The target is a DUF6993 domain-containing protein from Microbacteriaceae.

Target sequence: MVANGTAEQEKPFFDQVNGKLFASNGSANGRDIIDNLVASGFVKADMQVTPDKTSIGGNADSILFSVKIGDSCLLGQHGGAGYESSVQKALANGTCLIGKTRPIDW

Starting minibinder sequence: DIVYEMYEEYYKIMYEILAENPGFSLNDLQKIVKMQMRQVLQEMIDEHAKSPEERKRLYKVREELEEQLEEEVEEYDEMRKRN

Computed backbone of the complex, before any changes:
Amino acid sequence: MVANGTAEQEKPFFDQVNGKLFASNGSANGRDIIDNLVASGFVKADMQVTPDKTSIGGNADSILFSVKIGDSCLLGQHGGAGYESSVQKALANGTCLIGKTRPIDW
Amino acid sequence: DIVYEMYEEYYKIMYEILAENPGFSLNDLQKIVKMQMRQVLQEMIDEHAKSPEERKRLYKVREELEEQLEEEVEEYDEMRKRN
């Protein structure tokens, strides 16, 4: 992990951490993803994650998650199509994810 | 009409992402739009579909949007960079 790094500088480590999790647990849920990132040194308070289940109770086809670093966001997505990630600038409202998110309340 | 709303939301996401991320590579912009759109449209479909058949049809609409996404993001990216 790069101390005080930018989102761009942290992205390789973010991908390594997530890649290791998904290689060992291809069914990792949002809580697993967030807990793994926290254990790896990312700041929990700066994270967002989408629900494991849709509003009607069916399983989401992927989980989108983020860590905000400065004015930028590390984005990750994992599901049936595998793992993808990118860096983006934070949205105009200061958050990372456009869609509905769940509380990170554990 | 939910299909119209899905297209409208797709374009809103595309415009917002490209506006907030000037100077990003085309590949990164396409990836980001796809990641955000996929999750948002899933929520819209699951909230609005009235039957399993309609849900299947709406997921095909999302798939069609995903297929045209790369070209449309590239077109908009080129257009905004000309100015």

All structures here are predicted, and every effect on binding is computed from them rather than measured.

Problem: What does D28N, in the binder's second helix, do to the starting design?

Solution: Predicted binding is essentially unchanged. D28 only grazes target S86, whereas the neutral N28 hydrogen-bonds to S86 and to the backbone of target V87. The added bonds bring no clear benefit, so the starting sequence remains the working design.

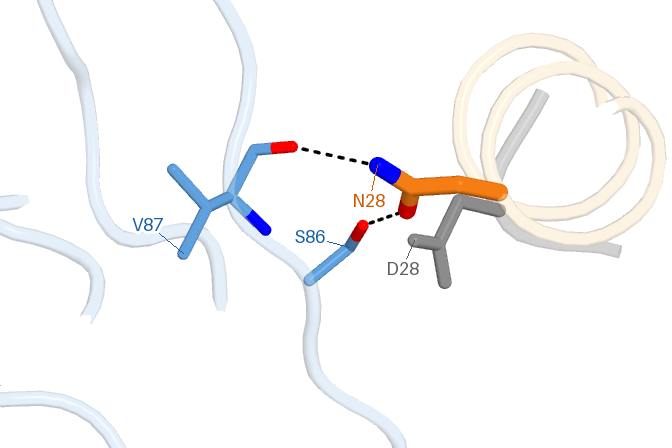
D28N beside target S86 and V87, with the old side chain in gray, the new one in orange and target residues in blue. Only one of the repeated predictions is pictured each time, with dashes for its possible hydrogen bonds; only those that persist from model to model count as bonds in the text.

Problem: How does Q36W, further along the second helix, fare?

Solution: It brings a large predicted loss and is dropped. Q36 hydrogen-bonds to target Q88 and the backbone of target C96 and I98, while resting against I98. Tryptophan probably cannot fit this space or replace an amide that both donates and accepts hydrogen bonds. The mutant cannot be placed reliably on the target, so its contacts are unknown.

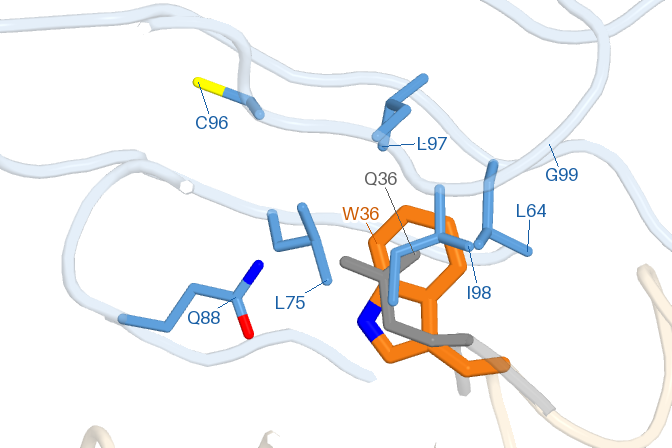
Q36W among target L64, L75, Q88 and C96 through G99.

Problem: What happens when I13V in the first helix joins E43Q and D46N in the second?

Solution: The mutant ties with the working design in silico and is not kept. V13 still lies against target I98. Q43 retains the hydrogen bond to the backbone of target K100 and adds contact with G99. N46 trades a hydrogen bond to target T54 for one between its own backbone and target S55, and binder R38 loses its salt bridge to target D61. The swaps may each be neutral, or they may offset one another.

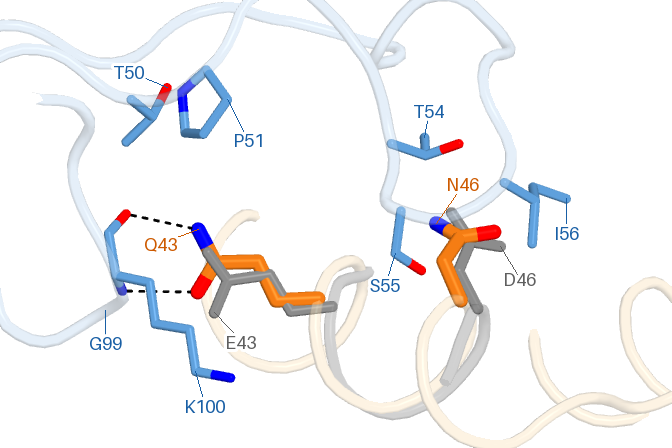
E43Q and D46N near target T54, S55, G99 and K100.

Problem: What follows from reversing a charge on the second helix with R38E?

Solution: There is no clear predicted gain or loss, and R38 stays. Its salt bridge with target D61 gives way to a hydrogen bond from E38 to target Q77, while binder Q39 gains one to the backbone of target K100. The salt bridge appears replaceable, perhaps because the new contacts compensate.

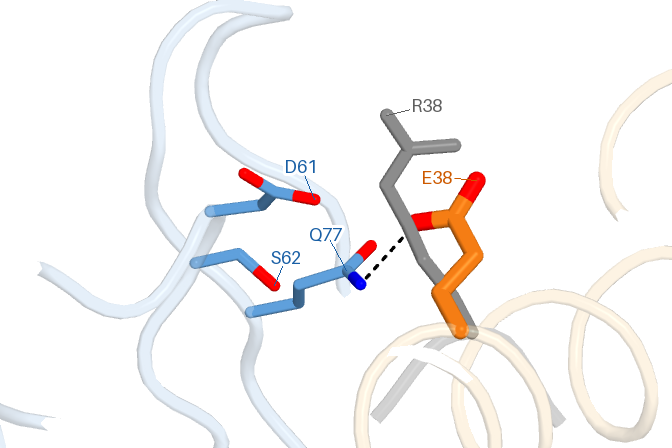
R38E with target D61, S62 and Q77.

Problem: Does the hydrophobic swap E47M, late in the second helix, make a difference?

Solution: The mutant performs about the same in silico, so it is set aside. Both glutamate and methionine merely brush target S55. A nonpolar side chain generally helps when it can be buried, and this one seems to find little to bury against.

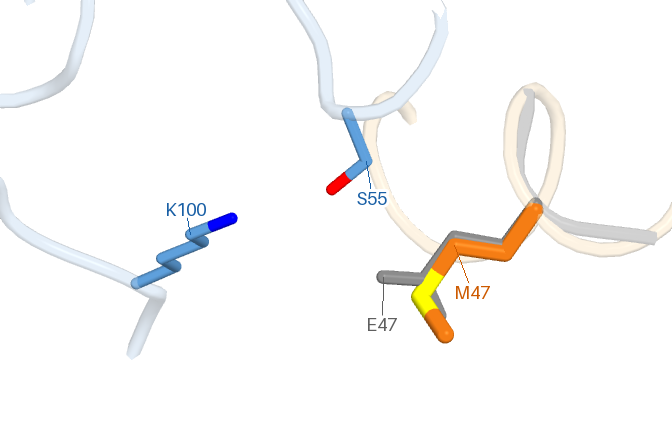
E47M near target S55 and K100.

Problem: How do Y7K and I13V in the first helix perform together with E43Q in the second?

Solution: They are predicted to improve binding, and this mutant becomes the working design. Binder position 7 makes no lasting target contact before or after, and V13 keeps the contact with target I98. Q43 lies against target G99 as well as K100, still hydrogen-bonding to the K100 backbone, which requires no negative charge. Nearby, binder D46 exchanges its bond to target T54 for one to S55, and binder Q42 loses its hold on target T54 and D61. No swap can be credited alone, particularly as I13V and E43Q gave no gain alongside D46N.

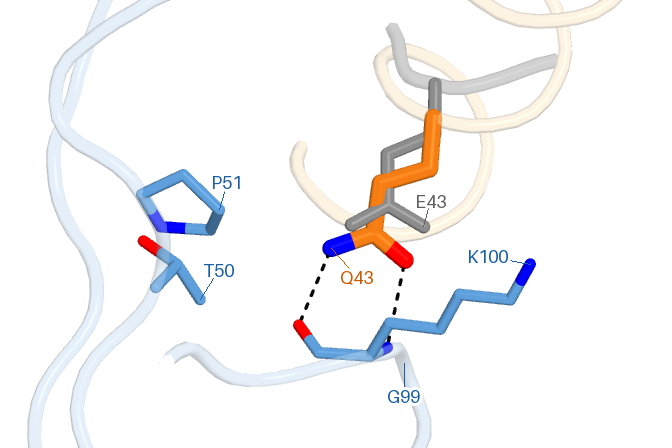
E43Q with target T50, P51, G99 and K100.

Problem: What does D46N do alone in this new background?

Solution: It is predicted to impair binding, so D46 stays. Either residue touches target T54 and bonds through its backbone to target S55, so the local contacts do not explain the loss. Elsewhere, binder R38 loses its salt bridge to target D61, and binder Q39 no longer packs against target T50. In hindsight, D46N may have masked a benefit from its earlier partners.

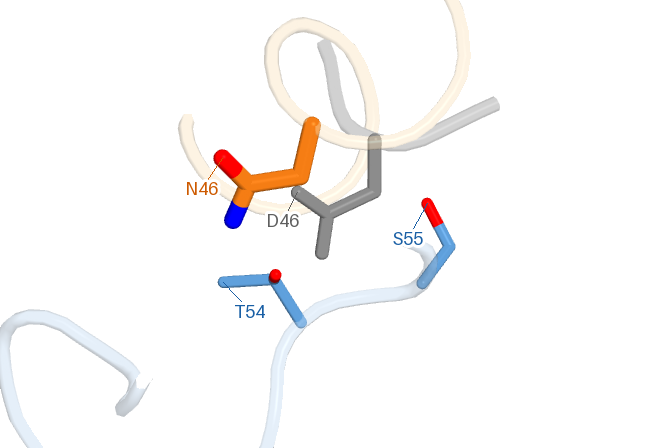
D46N beside target T54 and S55.

Problem: What is the effect of placing an aromatic ring on the second helix with Q43W?

Solution: This mutant underperforms in silico and is discarded. W43 rests against target P51 and K100 but gives up glutamine's contact with target G99 and its hydrogen bond to the K100 backbone. Glutamate and glutamine both make that bond, which suggests it is worth more here than a larger nonpolar surface.

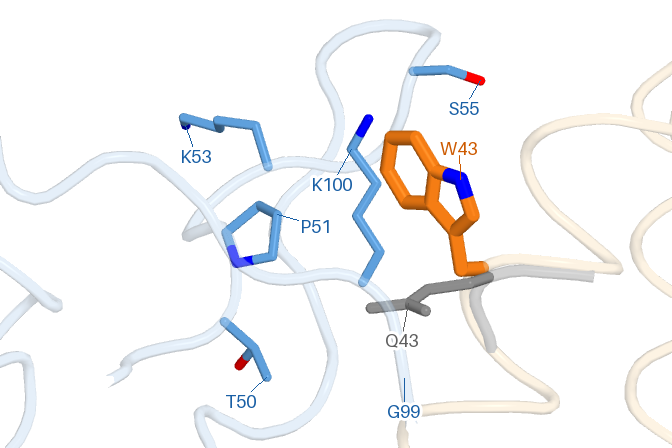
Q43W near target P51, G99 and K100.

Problem: What comes of combining N21D, in the loop after the first helix, with Q42E and Q43G in the second?

Solution: The result is a predicted loss, and none of the swaps is kept. D21 lacks the hydrogen bond that N21 makes to the backbone of target K89. Where Q42 only skims target D61, E42 places a like charge close to it. G43 loses the contacts with target G99 and K100, and glycine also tends to weaken helices. Any of these could contribute.

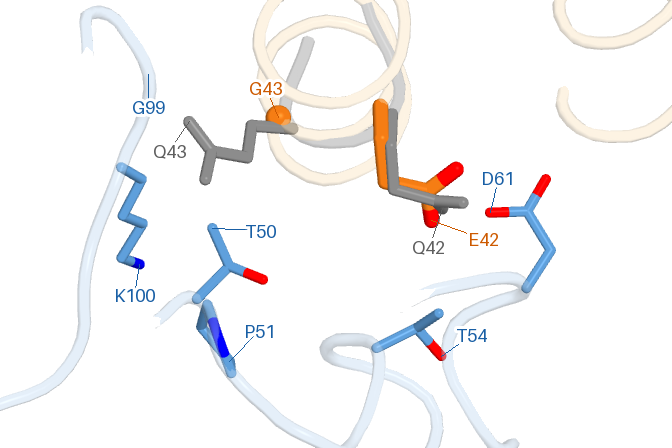
Q42E and Q43G with target T54, D61, G99 and K100.

Problem: How does the binder respond to V13L, D46A and Y59G, one swap in each helix?

Solution: Together they are predicted to destabilize the complex severely, so the working design stands. L13 still meets target I98. A46 touches target T54 but loses the bond to S55, and G59 gives up tyrosine's faint contact with T54. Binder R55 also parts from target I56. These changes look modest for so large a loss; replacing tyrosine with glycine may unsettle the third helix, though that swap is not tested alone.

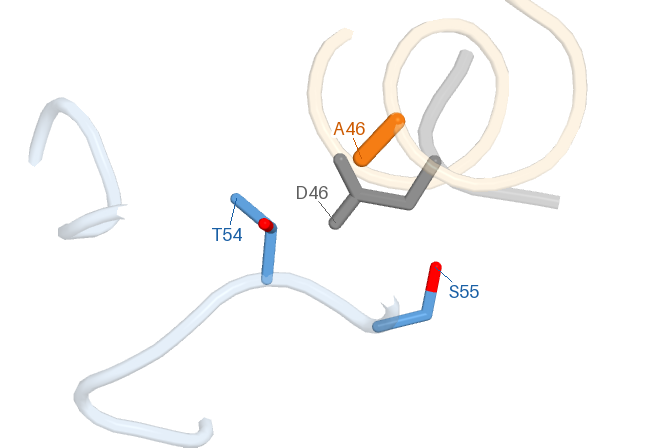
D46A beside target T54 and S55.

Problem: What about Q36L, which puts a nonpolar side chain of similar size on the second helix?

Solution: The mutant underperforms by a wide margin in silico and is rejected. L36 lies against target L97 and I98 but cannot make glutamine's hydrogen bonds to target Q88 and the C96 and I98 backbone. The binder shifts, and its N21 moves from target K89 to A92. Since leucine and tryptophan both fare poorly, the likely requirement is the amide's hydrogen bonding, beyond simply having a suitable size.

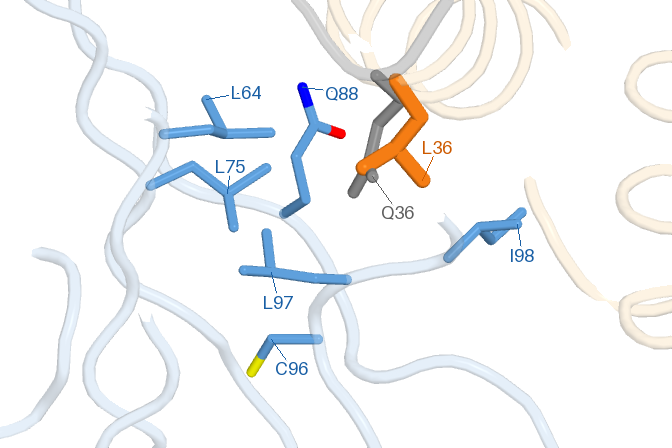
Q36L among target Q88, C96, L97 and I98.

Problem: What do K31G, M35R and R38K, all on the second helix, do together?

Solution: They produce a large predicted loss and are not carried forward. M35 spreads across the target's strands, touching L64, L75, G76, Q77, E84 and S85. R35 keeps L75 and hydrogen-bonds to target Q77 and S86, but leaves much of that patch. G31 loses lysine's bond to the backbone of target S85, K38 forms no salt bridge with target D61, and the binder is displaced. A charge beside the target's leucines is a plausible cause, but the swaps cannot be separated.

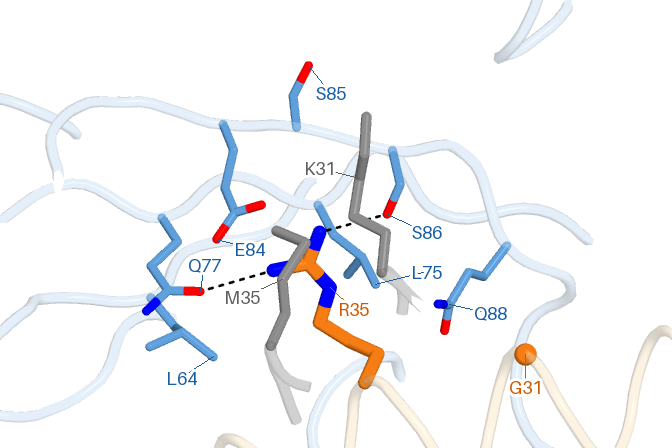
M35R and K31G with target L64, L75, Q77, S85, S86 and Q88.

Problem: How does E16D in the first helix fare with M35Y and Q39K in the second?

Solution: This combination is predicted to impair binding greatly and is dropped. D16 loses only glancing contacts. Y35 still reaches target L64 and L75, but meets S86 and Q88 in place of methionine's other partners. K39 gives up glutamine's hydrogen bonds to target T50 and S62 and bonds to the backbone of target I98. The binder shifts, and its V13 comes away from I98. The rigid ring, the lost polar bonds or both may be responsible.

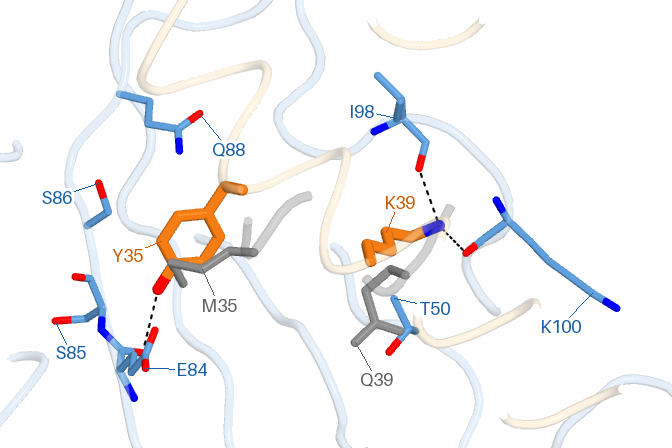
M35Y and Q39K near target T50, S86, Q88 and I98.

Problem: What happens with the single swap M35N?

Solution: It is predicted to destabilize the complex, so methionine stays. The shorter, polar N35 hydrogen-bonds to target S86 and Q88, but of methionine's packing partners it keeps only L75, and the binder settles differently. With the position now isolated, it appears that new hydrogen bonds do not replace a flexible, nonpolar side chain fitted across these strands.

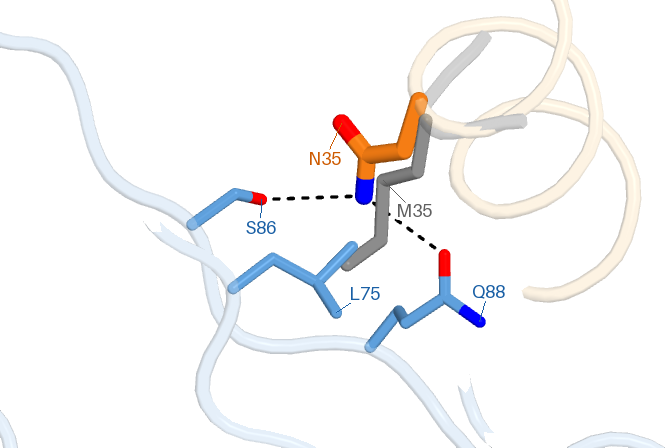
M35N with target L75, S86 and Q88, the old binder superimposed on the new pose.

Problem: Does the conservative swap K31R on the second helix change anything?

Solution: Predicted binding holds level, and the working design keeps lysine. R31 still touches target S86 but lacks the hydrogen bond to the backbone of target S85, which therefore seems dispensable.

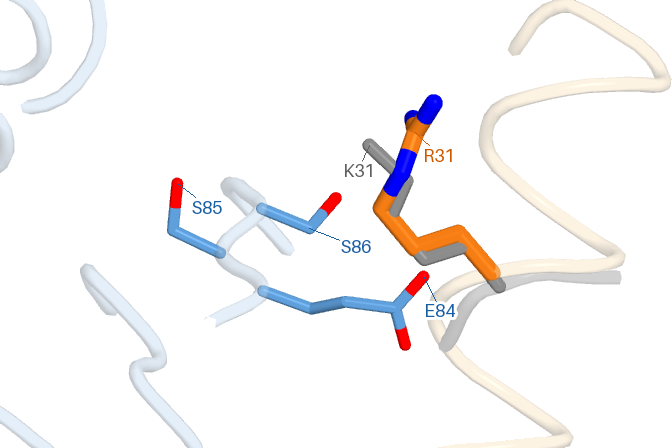
K31R beside target E84, S85 and S86.

Problem: What results from removing charges with E16V and E20T in the first helix and K31I in the second?

Solution: The mutant roughly matches the working design in silico and is not adopted. V16, like E16, only skirts target L91 and I98. T20 touches target K89 instead of A92, and I31 leans on target E84 in place of lysine's contacts with S85 and S86. These binder positions appear to tolerate quite different chemistry, at least in combination.

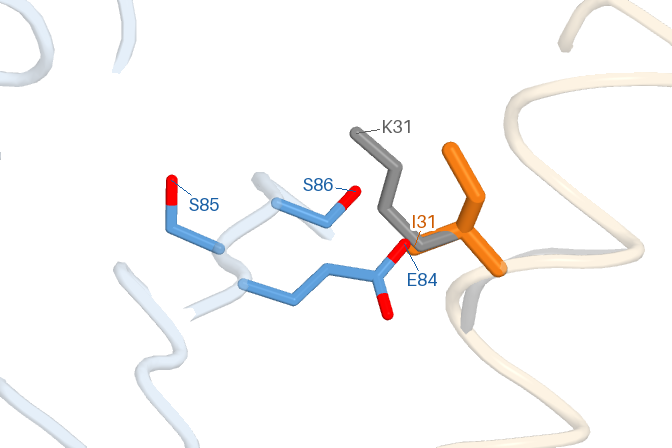
K31I beside target E84, S85 and S86.

Problem: What does shortening an amide on the second helix with Q42N do?

Solution: It yields a predicted gain, and the mutant becomes the working design. Q42 makes only passing contact with target T54 and D61, whereas N42 hydrogen-bonds to D61. Binder R55 also gains a hydrogen bond to target S55. The shorter side chain probably positions its amide better for the target's carboxylate. This agrees with the earlier loss involving E42, which offers that acid a like charge.

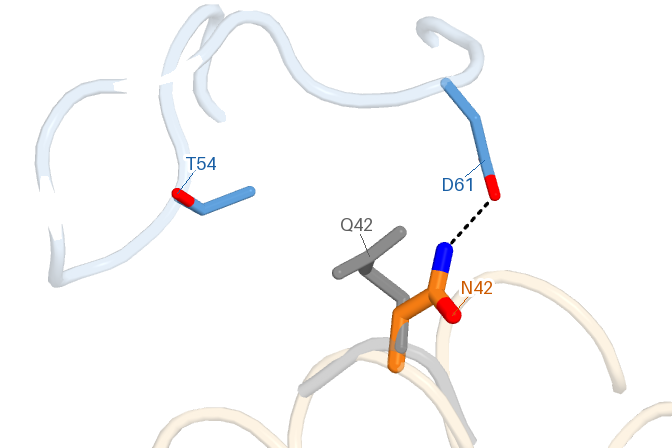
Q42N with target T54 and D61.

Problem: How do the conservative swaps I32V and D46E in the second helix and R62K in the third perform together?

Solution: They underperform in silico, leaving the working design as it is. V32 still touches target Q88. E46 keeps its own backbone bond to target S55, but loses the packing against S55 and the bond to the S55 backbone that D46 now makes. K62 does not maintain arginine's salt bridge to target D61, and binder N42 loses its bond to D61 too. Reach and shape seem to matter even when charge is preserved, though no single swap can be blamed.

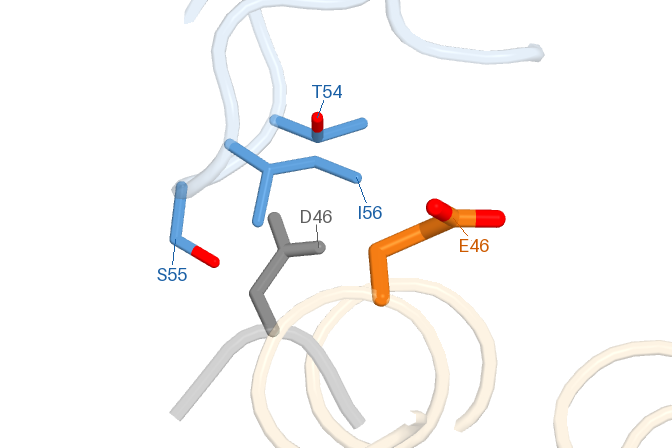
D46E near target T54, S55 and I56.

The best design overall carries Y7K, I13V, Q42N and E43Q. It far outperforms the starting design in silico, and its interface is predicted with confidence.

Final sequence: DIVYEMKEEYYKVMYEILAENPGFSLNDLQKIVKMQMRQVLNQMIDEHAKSPEERKRLYKVREELEEQLEEEVEEYDEMRKRN

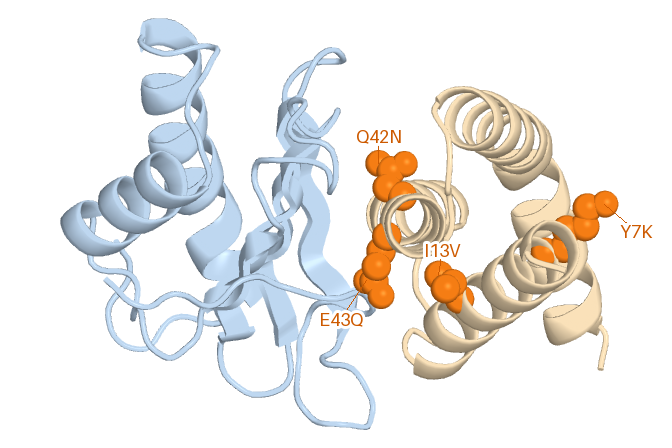
The final complex, with the target in pale blue, the binder in pale orange and side chains that differ from the start as orange spheres.

The predictions favor a binder whose second helix carries the interface, with flexible, nonpolar M35 across target L64 and L75, and the Q36 amide bonded to target Q88 and the C96 and I98 backbone. Further along, they favor a short amide at binder position 42 for target D61, a hydrogen-bonding side chain such as glutamine at 43 for the target K100 backbone, and aspartate at 46 beside target T54 and S55. Binder N21, Q39 and R62 look worth keeping, though they are changed only in combinations. Binder positions 16, 20, 28, 31, 38 and 47 appear more forgiving.

The same predictions argue against hydrophobic replacements at binder position 36, a short polar residue at 35, tryptophan at 43 and asparagine at 46. Less directly, they disfavor a charged or aromatic residue at 35, an acid at 42 next to target D61, and glycine within the helices.